The target is a SnoaL-like domain-containing protein from Geodermatophilus.

Target sequence: MASGLALQDIHPAVERTVDDGDVEGFVALYTADACLVGPDGATVVGAEAIREAMTPLFALRGRMTVTTRHVVEVGDLALMSSEWSYTAGDVRLSGITSEVVQRQPDGGWLYVIDHPYAAPASGATAPEAQAPATAGA

Starting nanobody, numbered sequentially along the chain: QVQLVETGGGLVQPGGSLRLSCTASGFISPGEFMTWYRQAPGKQRELVAVISNFLRFTNYTDSVRGRFTISRDNTKNMVYLQMNSLKPEDTAVYYCNVQGDGSWGQGTQVTVSS

Backbone model:
């Protein structure tokens, strides 16, 4: 039994860390050299840079919903996508991700690449062939 | 090393408007966010507004929400705070900041008096 997170637990952990305001728990979901990708393809690399980039979001103490769209596991790599939304008062953010996670030596999974703005969210539409959407507010 | 210069402060009557500017010299990395803080006499510095291009979001402290707007011009390396419907409680020295390198500007005084 791995001591880290199982693959299916990654998206719930993202939700939980954001909902709890736990920026260190969120950063712990990433490898030491992981890459977080912004909407224009700009990147931040490493735990320190990810923490700094995410600090303003965690300071808001908002709520996040993450709905898994696909998971494709091949060996020690998995390609994932989710649709997410975040709400804190009047702040509303959303997106569809493209994510690469990697099995670590302890058997747990961590992000190596996280691109939360790979596509715009589909909105509040009911689930269908396209990924389910959770509309902001 | 990032150097920050705040301008645009002044004396204004309640209900008036001011636009603060922050000029940054030096490199600001894509993940760094820009903030406005303010400090009234005898009080701790408080967050007013934040802008993160990386997260595609802006946010405000509750007391200014709907009245103040933060914006950024990356081509000029400038950040703005448009302040509308000013109130006496908005009187403070306003500072911009880059979260991530800890640099502070000199601040600009805003005085709202009836």
């Amino acid at each position: 039994m791995a001591s880290g997170l199982a693959l299916q637990d990654i998206h719930p952990a993202v939700e939980r860390t954001v909902d709890d305001g736990d920026v260190e728990g969120f950063v712990a979901l990433y490898t030491a050299d992981a890459c977080l990708v912004g909407p224009d393809g700009a990147t931040v690399v490493g735990a320190e840079a990810i923490r700094e980039a995410m600090t303003p979001l965690f300071a808001l103490r908002g709520r996040m919903t993450v709905t898994t769209r696909h998971v494709v596991e091949v060996g020690d790599l998995a390609l994932m996508s989710s649709e997410w939304s975040y709400t804190a008062g009047d702040v509303r953010l959303s997106g569809i991700t493209s994510e690469v996670v990697q099995r670590q030596p302890d058997g747990g999974w961590l992000y190596v690449i996280d691109h939360p703005y790979a596509a715009p969210a589909s909105g509040a539409t009911a689930p269908e062939a396209q990924a389910p959407a959770t509309a902001g507010a | 090393q990032v150097q920050l210069v705040e301008t645009g402060g002044g004396l204004v009557q309640p209900g008036g408007s001011l636009r603060l500017s922050c000029t940054a010299s030096g490199f600001i990395s894509p993940g760094e966010f820009m903030t406005w803080y303010r400090q009234a006499p005898g009080k701790q510095r408080e967050l007013v507004a934040v802008i993160s291009n990386f997260l595609r979001f802006t946010n405000y402290t509750d007391s200014v929400r709907g009245r103040f707007t933060i914006s950024r011009d990356n081509t000029k390396n400038m950040v703005y705070l448009q302040m509308n419907s000013l109130k006496p409680e908005d009187t403070a020295v306003y500072y911009c900041n880059v979260q991530g390198d800890g640099s502070w500007g000199q601040g600009t005084q805003v005085t709202v008096s009836s």

Every structure and every effect on binding here is a computed prediction, presumably a reasonable guess, and none has been measured.

The first candidate is R56G, in CDR2 of the binder, where Arg56 rests against the target's loop residue Pro39. It is predicted to bind about as well as the starting nanobody, which remains the working design. Glycine makes no lasting contact and the binder shifts: its Ser29 gains a hydrogen bond to target Glu52, its Pro30 moves from target Ala42 to Val44 and Ala53, and its Leu55 loses a backbone hydrogen bond to target Tyr117. These gains and losses may roughly cancel.

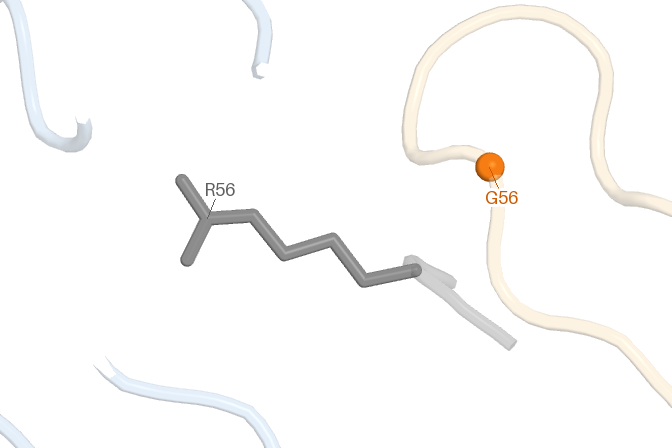
R56G with the old binder laid onto the new pose, old side chain in gray and new residue in orange; target residues, blue when shown, are too distant to draw. In every panel, a dashed line is a polar contact in that particular model; a bond that most other predictions lack is treated as absent in the text.

Next is G31I in CDR1, where Gly31 just grazes target Val44, Glu52 and Ala53. The substitution is predicted to diminish binding. No reliable pose emerges, so there are no new contacts to interpret, though a branched side chain may not fit this close to the target's strand and helix.

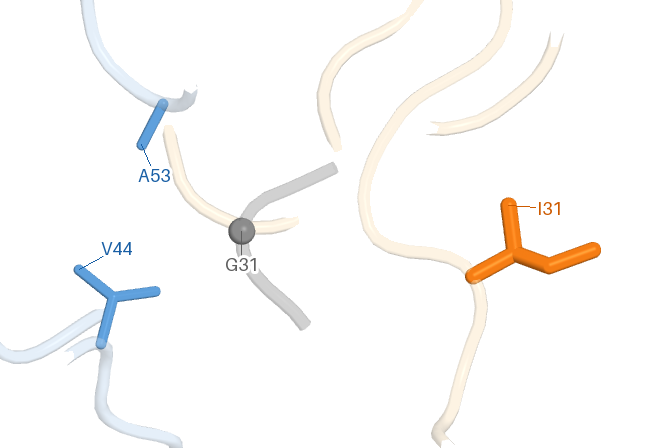
G31I laid onto the earlier design's pose, with target Val44 and Ala53.

F33S replaces a CDR1 phenylalanine that lies against Pro56 in a target helix. This candidate is predicted to bind better and becomes the working design. Serine still touches that proline, so the contacts do not explain the gain; perhaps the ring is more bulk than the spot needs.

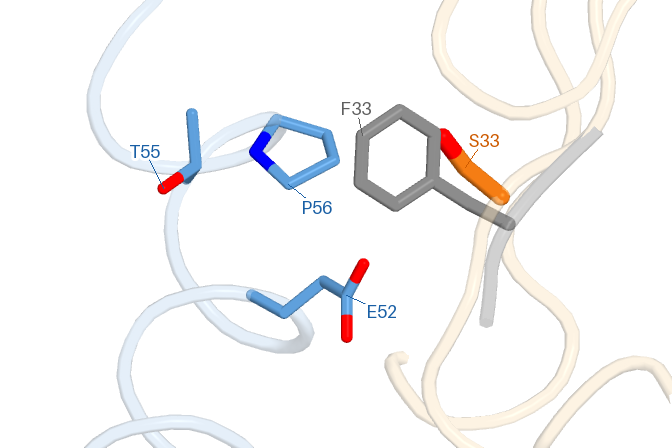
F33S beside target Glu52, Thr55 and Pro56.

On that background, G31S puts a small polar side chain on the glycine skimming target Val44, Glu52 and Ala53. It is predicted to bind worse. In a shifted pose, serine meets target Val44, Ala49 and Ala53, hydrogen bonds to Glu52 and pairs backbone to backbone with Ala53. Added contacts need not help, and the movement required to make room may cost more than they return.

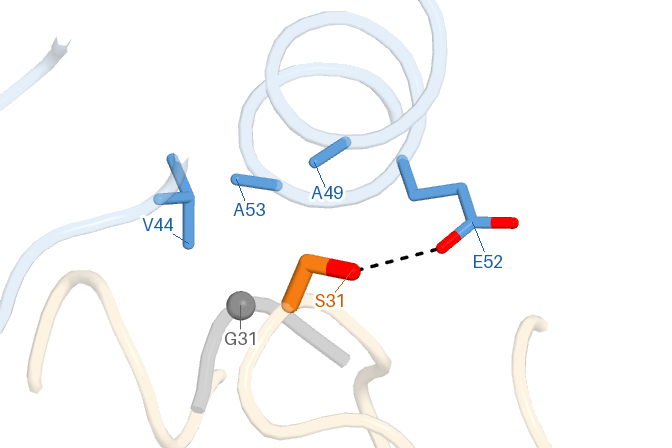
G31S among target Val44, Ala49, Glu52 and Ala53.

R56G is now tried alongside Ser33, again removing the arginine that leans on target Pro39. Here it is predicted to diminish binding. Glycine only brushes target Pro39 and Leu93, and no compensating contacts appear elsewhere, which may be why the loss now matters.

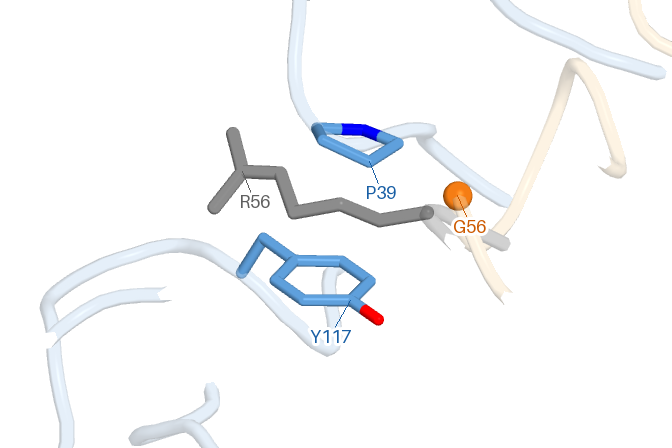
R56G with target Pro39 and Tyr117.

F57L alters the CDR2 residue seated on a hydrophobic patch of the target, formed by helical Pro56, Leu57 and Leu60 and strand residues Val91 and Leu93. The substitution is predicted to boost binding, and it joins F33S in the working design. The new leucine keeps target Leu57, Leu60 and Leu93, while the pose adjusts so that binder Leu55 reaches target Pro56 and binder Arg56 reaches target Tyr117. A smaller hydrophobe probably lets its neighbors settle closer.

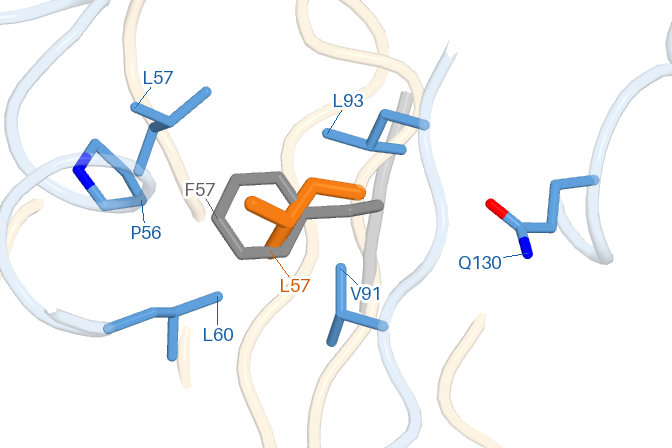
F57L with target Pro56, Leu57, Leu60, Val91 and Leu93.

R56G comes up again, with the binder's arginine now lying against target Pro39, Tyr117 and Pro127. This candidate is predicted to bind much worse. Glycine holds none of those contacts, and the binder moves, pulling its Leu55 off target Pro56. A new salt bridge from binder Arg72 to target Asp40 does not make up the difference. The arginine seems to have become more valuable as its long side chain found more surface to cover.

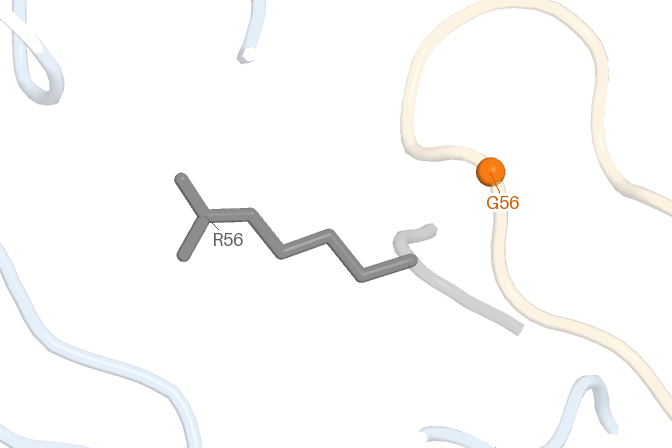
R56G with the old binder superposed on the new pose and no target residue near enough to draw.

L57W puts tryptophan where the binder's leucine contacts target Leu57, Leu60 and Leu93. It is predicted to diminish binding sharply. The indole adds target Pro56 and Val91, as phenylalanine did, but binder Phe54 loses target Thr43 and binder Leu55 loses target Pro56. A large ring here apparently makes its contacts at the expense of the rest of CDR2.

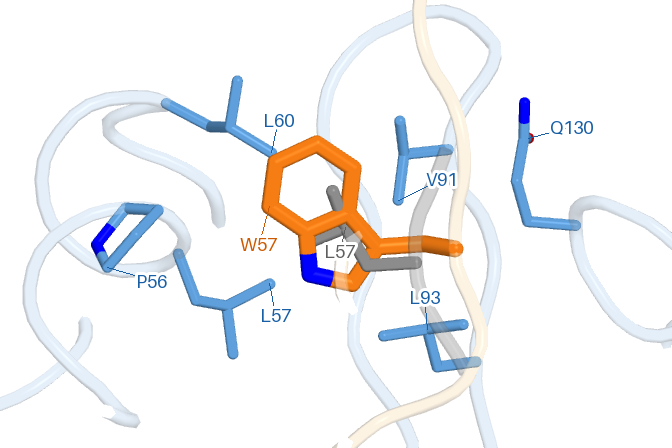
L57W against target Pro56, Leu57, Leu60, Val91 and Leu93.

G31D introduces a carboxylate at the CDR1 glycine that lightly touches target Val44, Glu52 and Ala53. The result is predicted to bind much worse, and it cannot be placed on the target with confidence. Crowding would account for all three replacements of this glycine, with repulsion from target Glu52 a plausible extra penalty for aspartate.

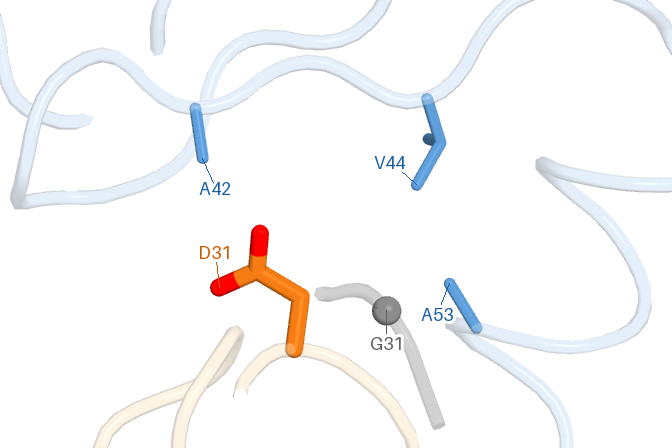
G31D near target Ala42, Val44 and Ala53.

In L55V, the residue replaced is a CDR2 leucine that sits against target Pro56 and Leu57 and makes a backbone hydrogen bond to Tyr117. The substitution is predicted to diminish binding greatly. Valine touches target Met54 instead, the hydrogen bond is gone, and binder Ser52 and Leu57 move onto target Pro56. Being hydrophobic seems insufficient without leucine's reach and shape.

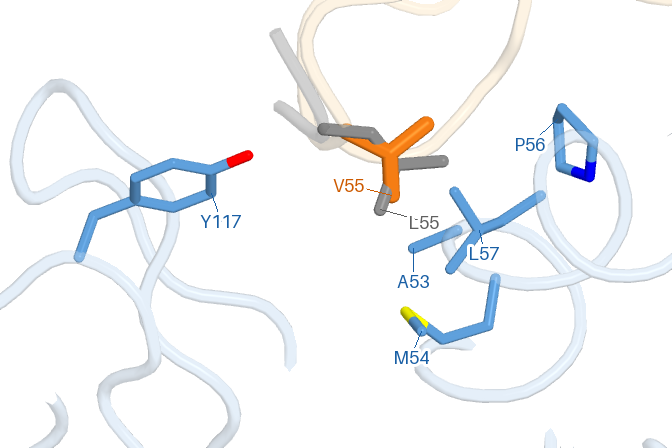
L55V with target Ala53, Met54, Pro56, Leu57 and Tyr117.

F54I changes the neighboring binder residue, whose ring spreads across target Leu36, Val37, Gly38, Thr43, Val44 and Ala53. This candidate is predicted to bind worse. The pose shifts, and isoleucine retains only target Leu36, Gly38 and Val44. A flat ring probably covers the strand surface around that glycine better than a branched chain can.

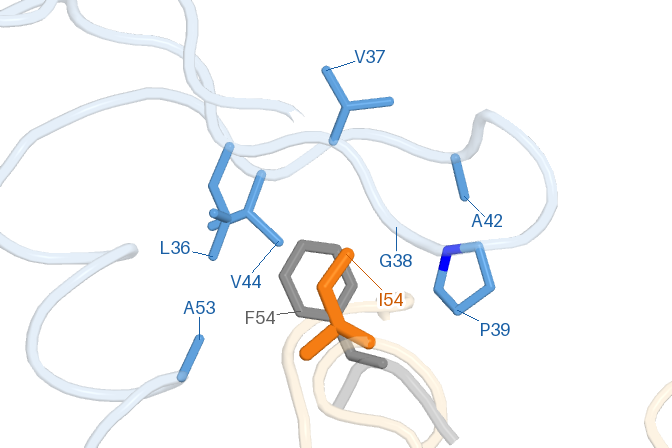
F54I over target Leu36, Val37, Gly38, Val44 and Ala53.

N53H replaces a CDR2 asparagine that has only glancing contact with target Pro39. It is predicted to bind far worse. Histidine finds no stable partner and the binder repositions. So faint an original contact does not explain so large a loss, although asparagine might help shape the loop.

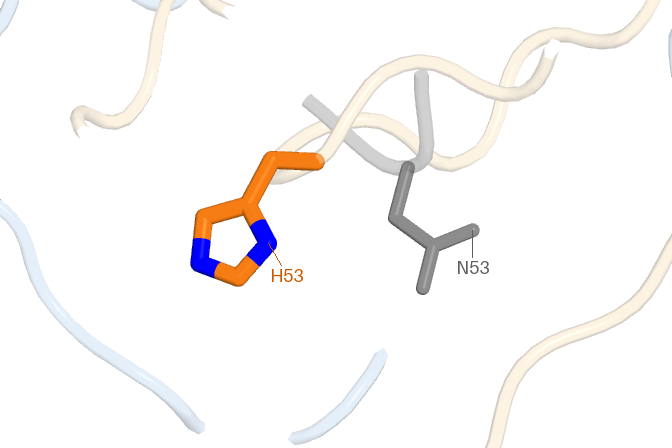
N53H with the old binder laid onto the new pose and no target residue within drawing distance.

E32K reverses the charge of a CDR1 glutamate that sits close to the target's Glu52. The substitution is predicted to boost binding and is carried forward with F33S and F57L. Lysine lies along target Glu52 and forms a salt bridge with it, and in the adjusted pose binder Gln99 also rests on that glutamate. Turning a repulsion into an attraction is the likely source of the gain.

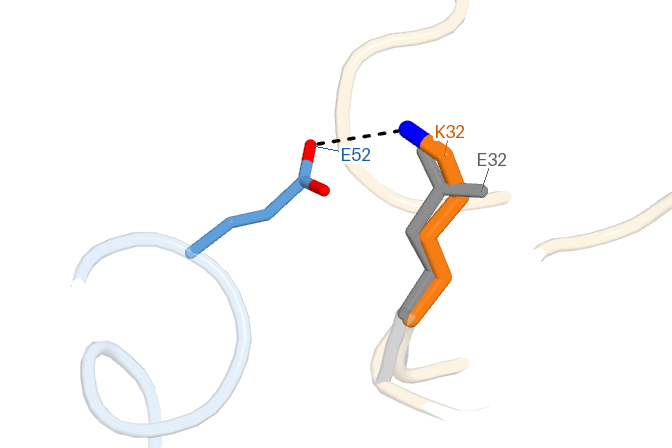
E32K beside target Glu52.

S29N enlarges a CDR1 serine at the very edge of contact with target Val44. Compared with the new working design, it is predicted to bind worse. Asparagine makes no consistent contact, and this small difference offers little explanation.

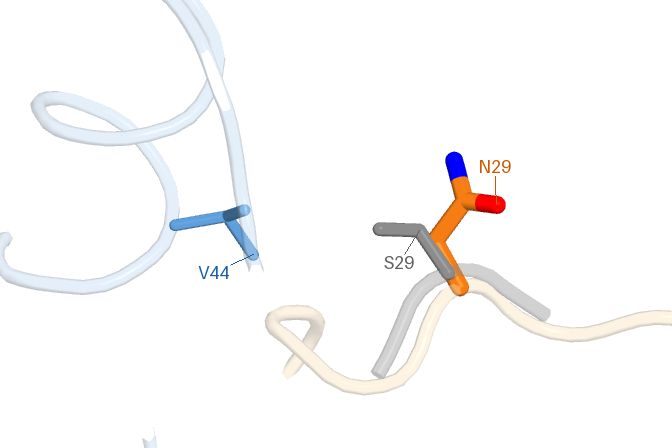
S29N near target Val44.

L55N swaps in a polar side chain of similar size for the binder leucine that contacts target Pro56, Leu57 and Tyr117. This is predicted to diminish binding severely. Asparagine only skims the site, and as the pose changes, binder Phe54 loses target Thr43 while binder Asn59 loses target Leu60 and Val91. Taken with valine, this suggests that the position needs both length and a nonpolar tip.

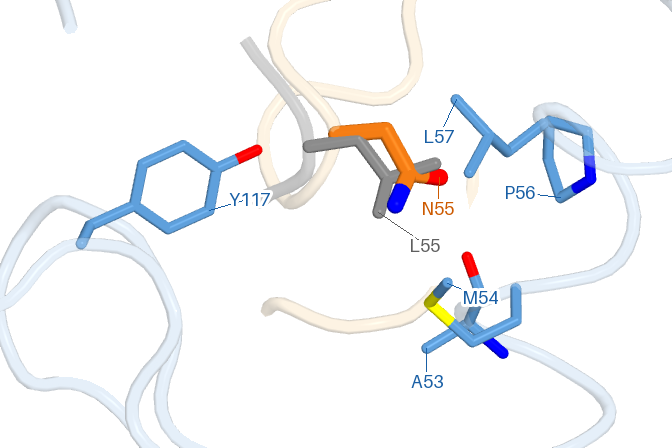
L55N with target Ala53, Met54, Pro56, Leu57 and Tyr117.

L57W is tried with Lys32 present, replacing the binder leucine on target Leu57, Leu60 and Leu93. The candidate is predicted to bind worse. Tryptophan again extends to target Pro56 and Val91, and binder Leu55 again loses that proline. Binder Gln99 now picks it up, which may be why the penalty is milder than before.

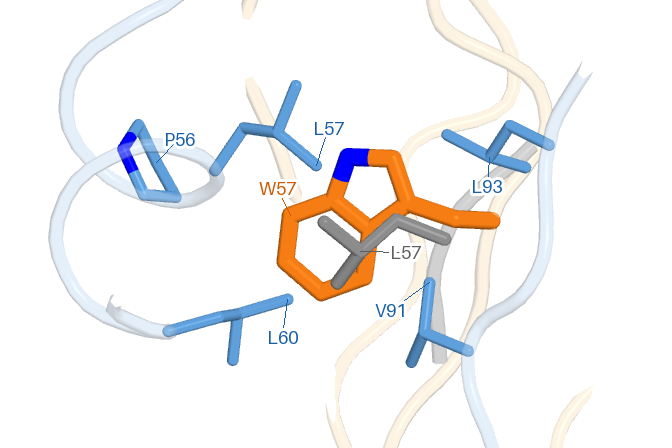
L57W among target Pro56, Leu57, Leu60, Val91 and Leu93.

Q99V falls in CDR3, where glutamine lies against target Glu52 and hydrogen bonds to its backbone. It is predicted to bind much worse. Valine has no steady hold on the target, and the binder moves: its Arg56 trades target Tyr117 for a salt bridge with Asp40, and its Phe54 leaves target Thr43. The long amide side chain probably anchors the binder to the helix in a way that short, nonpolar valine cannot.

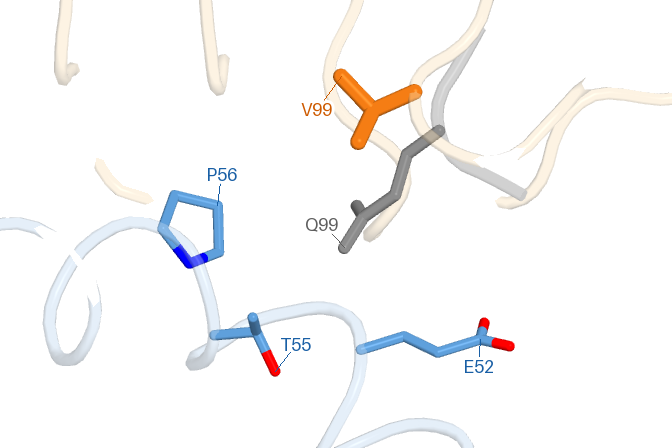
Q99V with target Glu52, Thr55 and Pro56.

N53L replaces the CDR2 asparagine, which in the current working design hydrogen bonds to the backbone of target Ala133 and touches Thr134. The substitution is predicted to diminish binding strongly. Leucine keeps neither contact, binder Leu55 loses target Pro56 and the bond to Tyr117, and binder Arg56 comes off target Pro39. Since histidine was also costly before the Ala133 bond appeared, asparagine may support the conformation of CDR2 as well as touching the target.

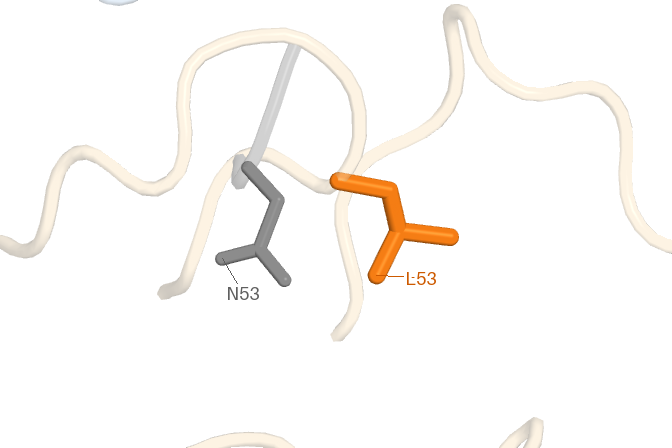
N53L with the old binder overlaid on the new pose and no target residue close enough to show.

The best design overall carries E32K, F33S and F57L. It is predicted to bind far better than the starting nanobody, with moderate confidence in the modelled interface.

Final sequence: QVQLVETGGGLVQPGGSLRLSCTASGFISPGKSMTWYRQAPGKQRELVAVISNFLRLTNYTDSVRGRFTISRDNTKNMVYLQMNSLKPEDTAVYYCNVQGDGSWGQGTQVTVSS

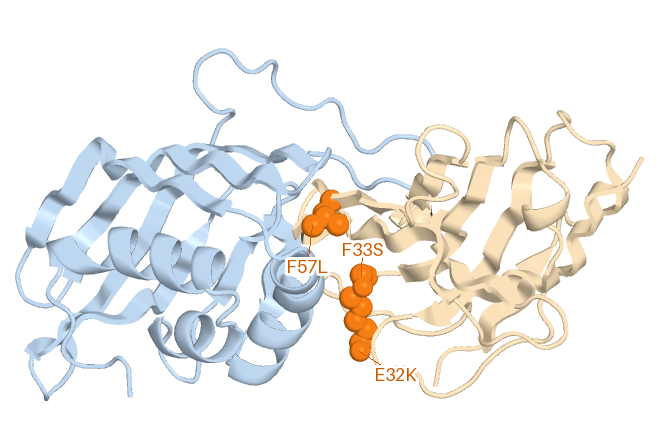
The final complex, with the target pale blue, the binder pale orange and the E32K, F33S and F57L side chains as orange spheres.

Against this target, the predictions favor an interface carried by a closely fitted, largely hydrophobic CDR2. Binder Phe54 supplies a flat ring for the strands around target Gly38 and Val44, binder Leu55 supplies nonpolar reach to target Pro56 and Leu57, and leucine at binder position 57 suits the patch around target Leu60 and Leu93 better than either aromatic tried. Flanking these, the binder does best with Asn53 near target Ala133 and with Arg56 across target Pro39, Tyr117 and Pro127.

Around target Glu52, the predictions favor a positive charge at binder position 32 and a long hydrogen-bonding side chain at 99, with serine preferred at 29 and 33 and glycine at 31. They argue against adding a side chain at 31, placing acids near target Glu52, putting a large ring at 57, shortening or polarizing Leu55, and replacing Asn53 or stripping Arg56. Extra contacts at one binder position count for little in these models when they unseat its neighbors.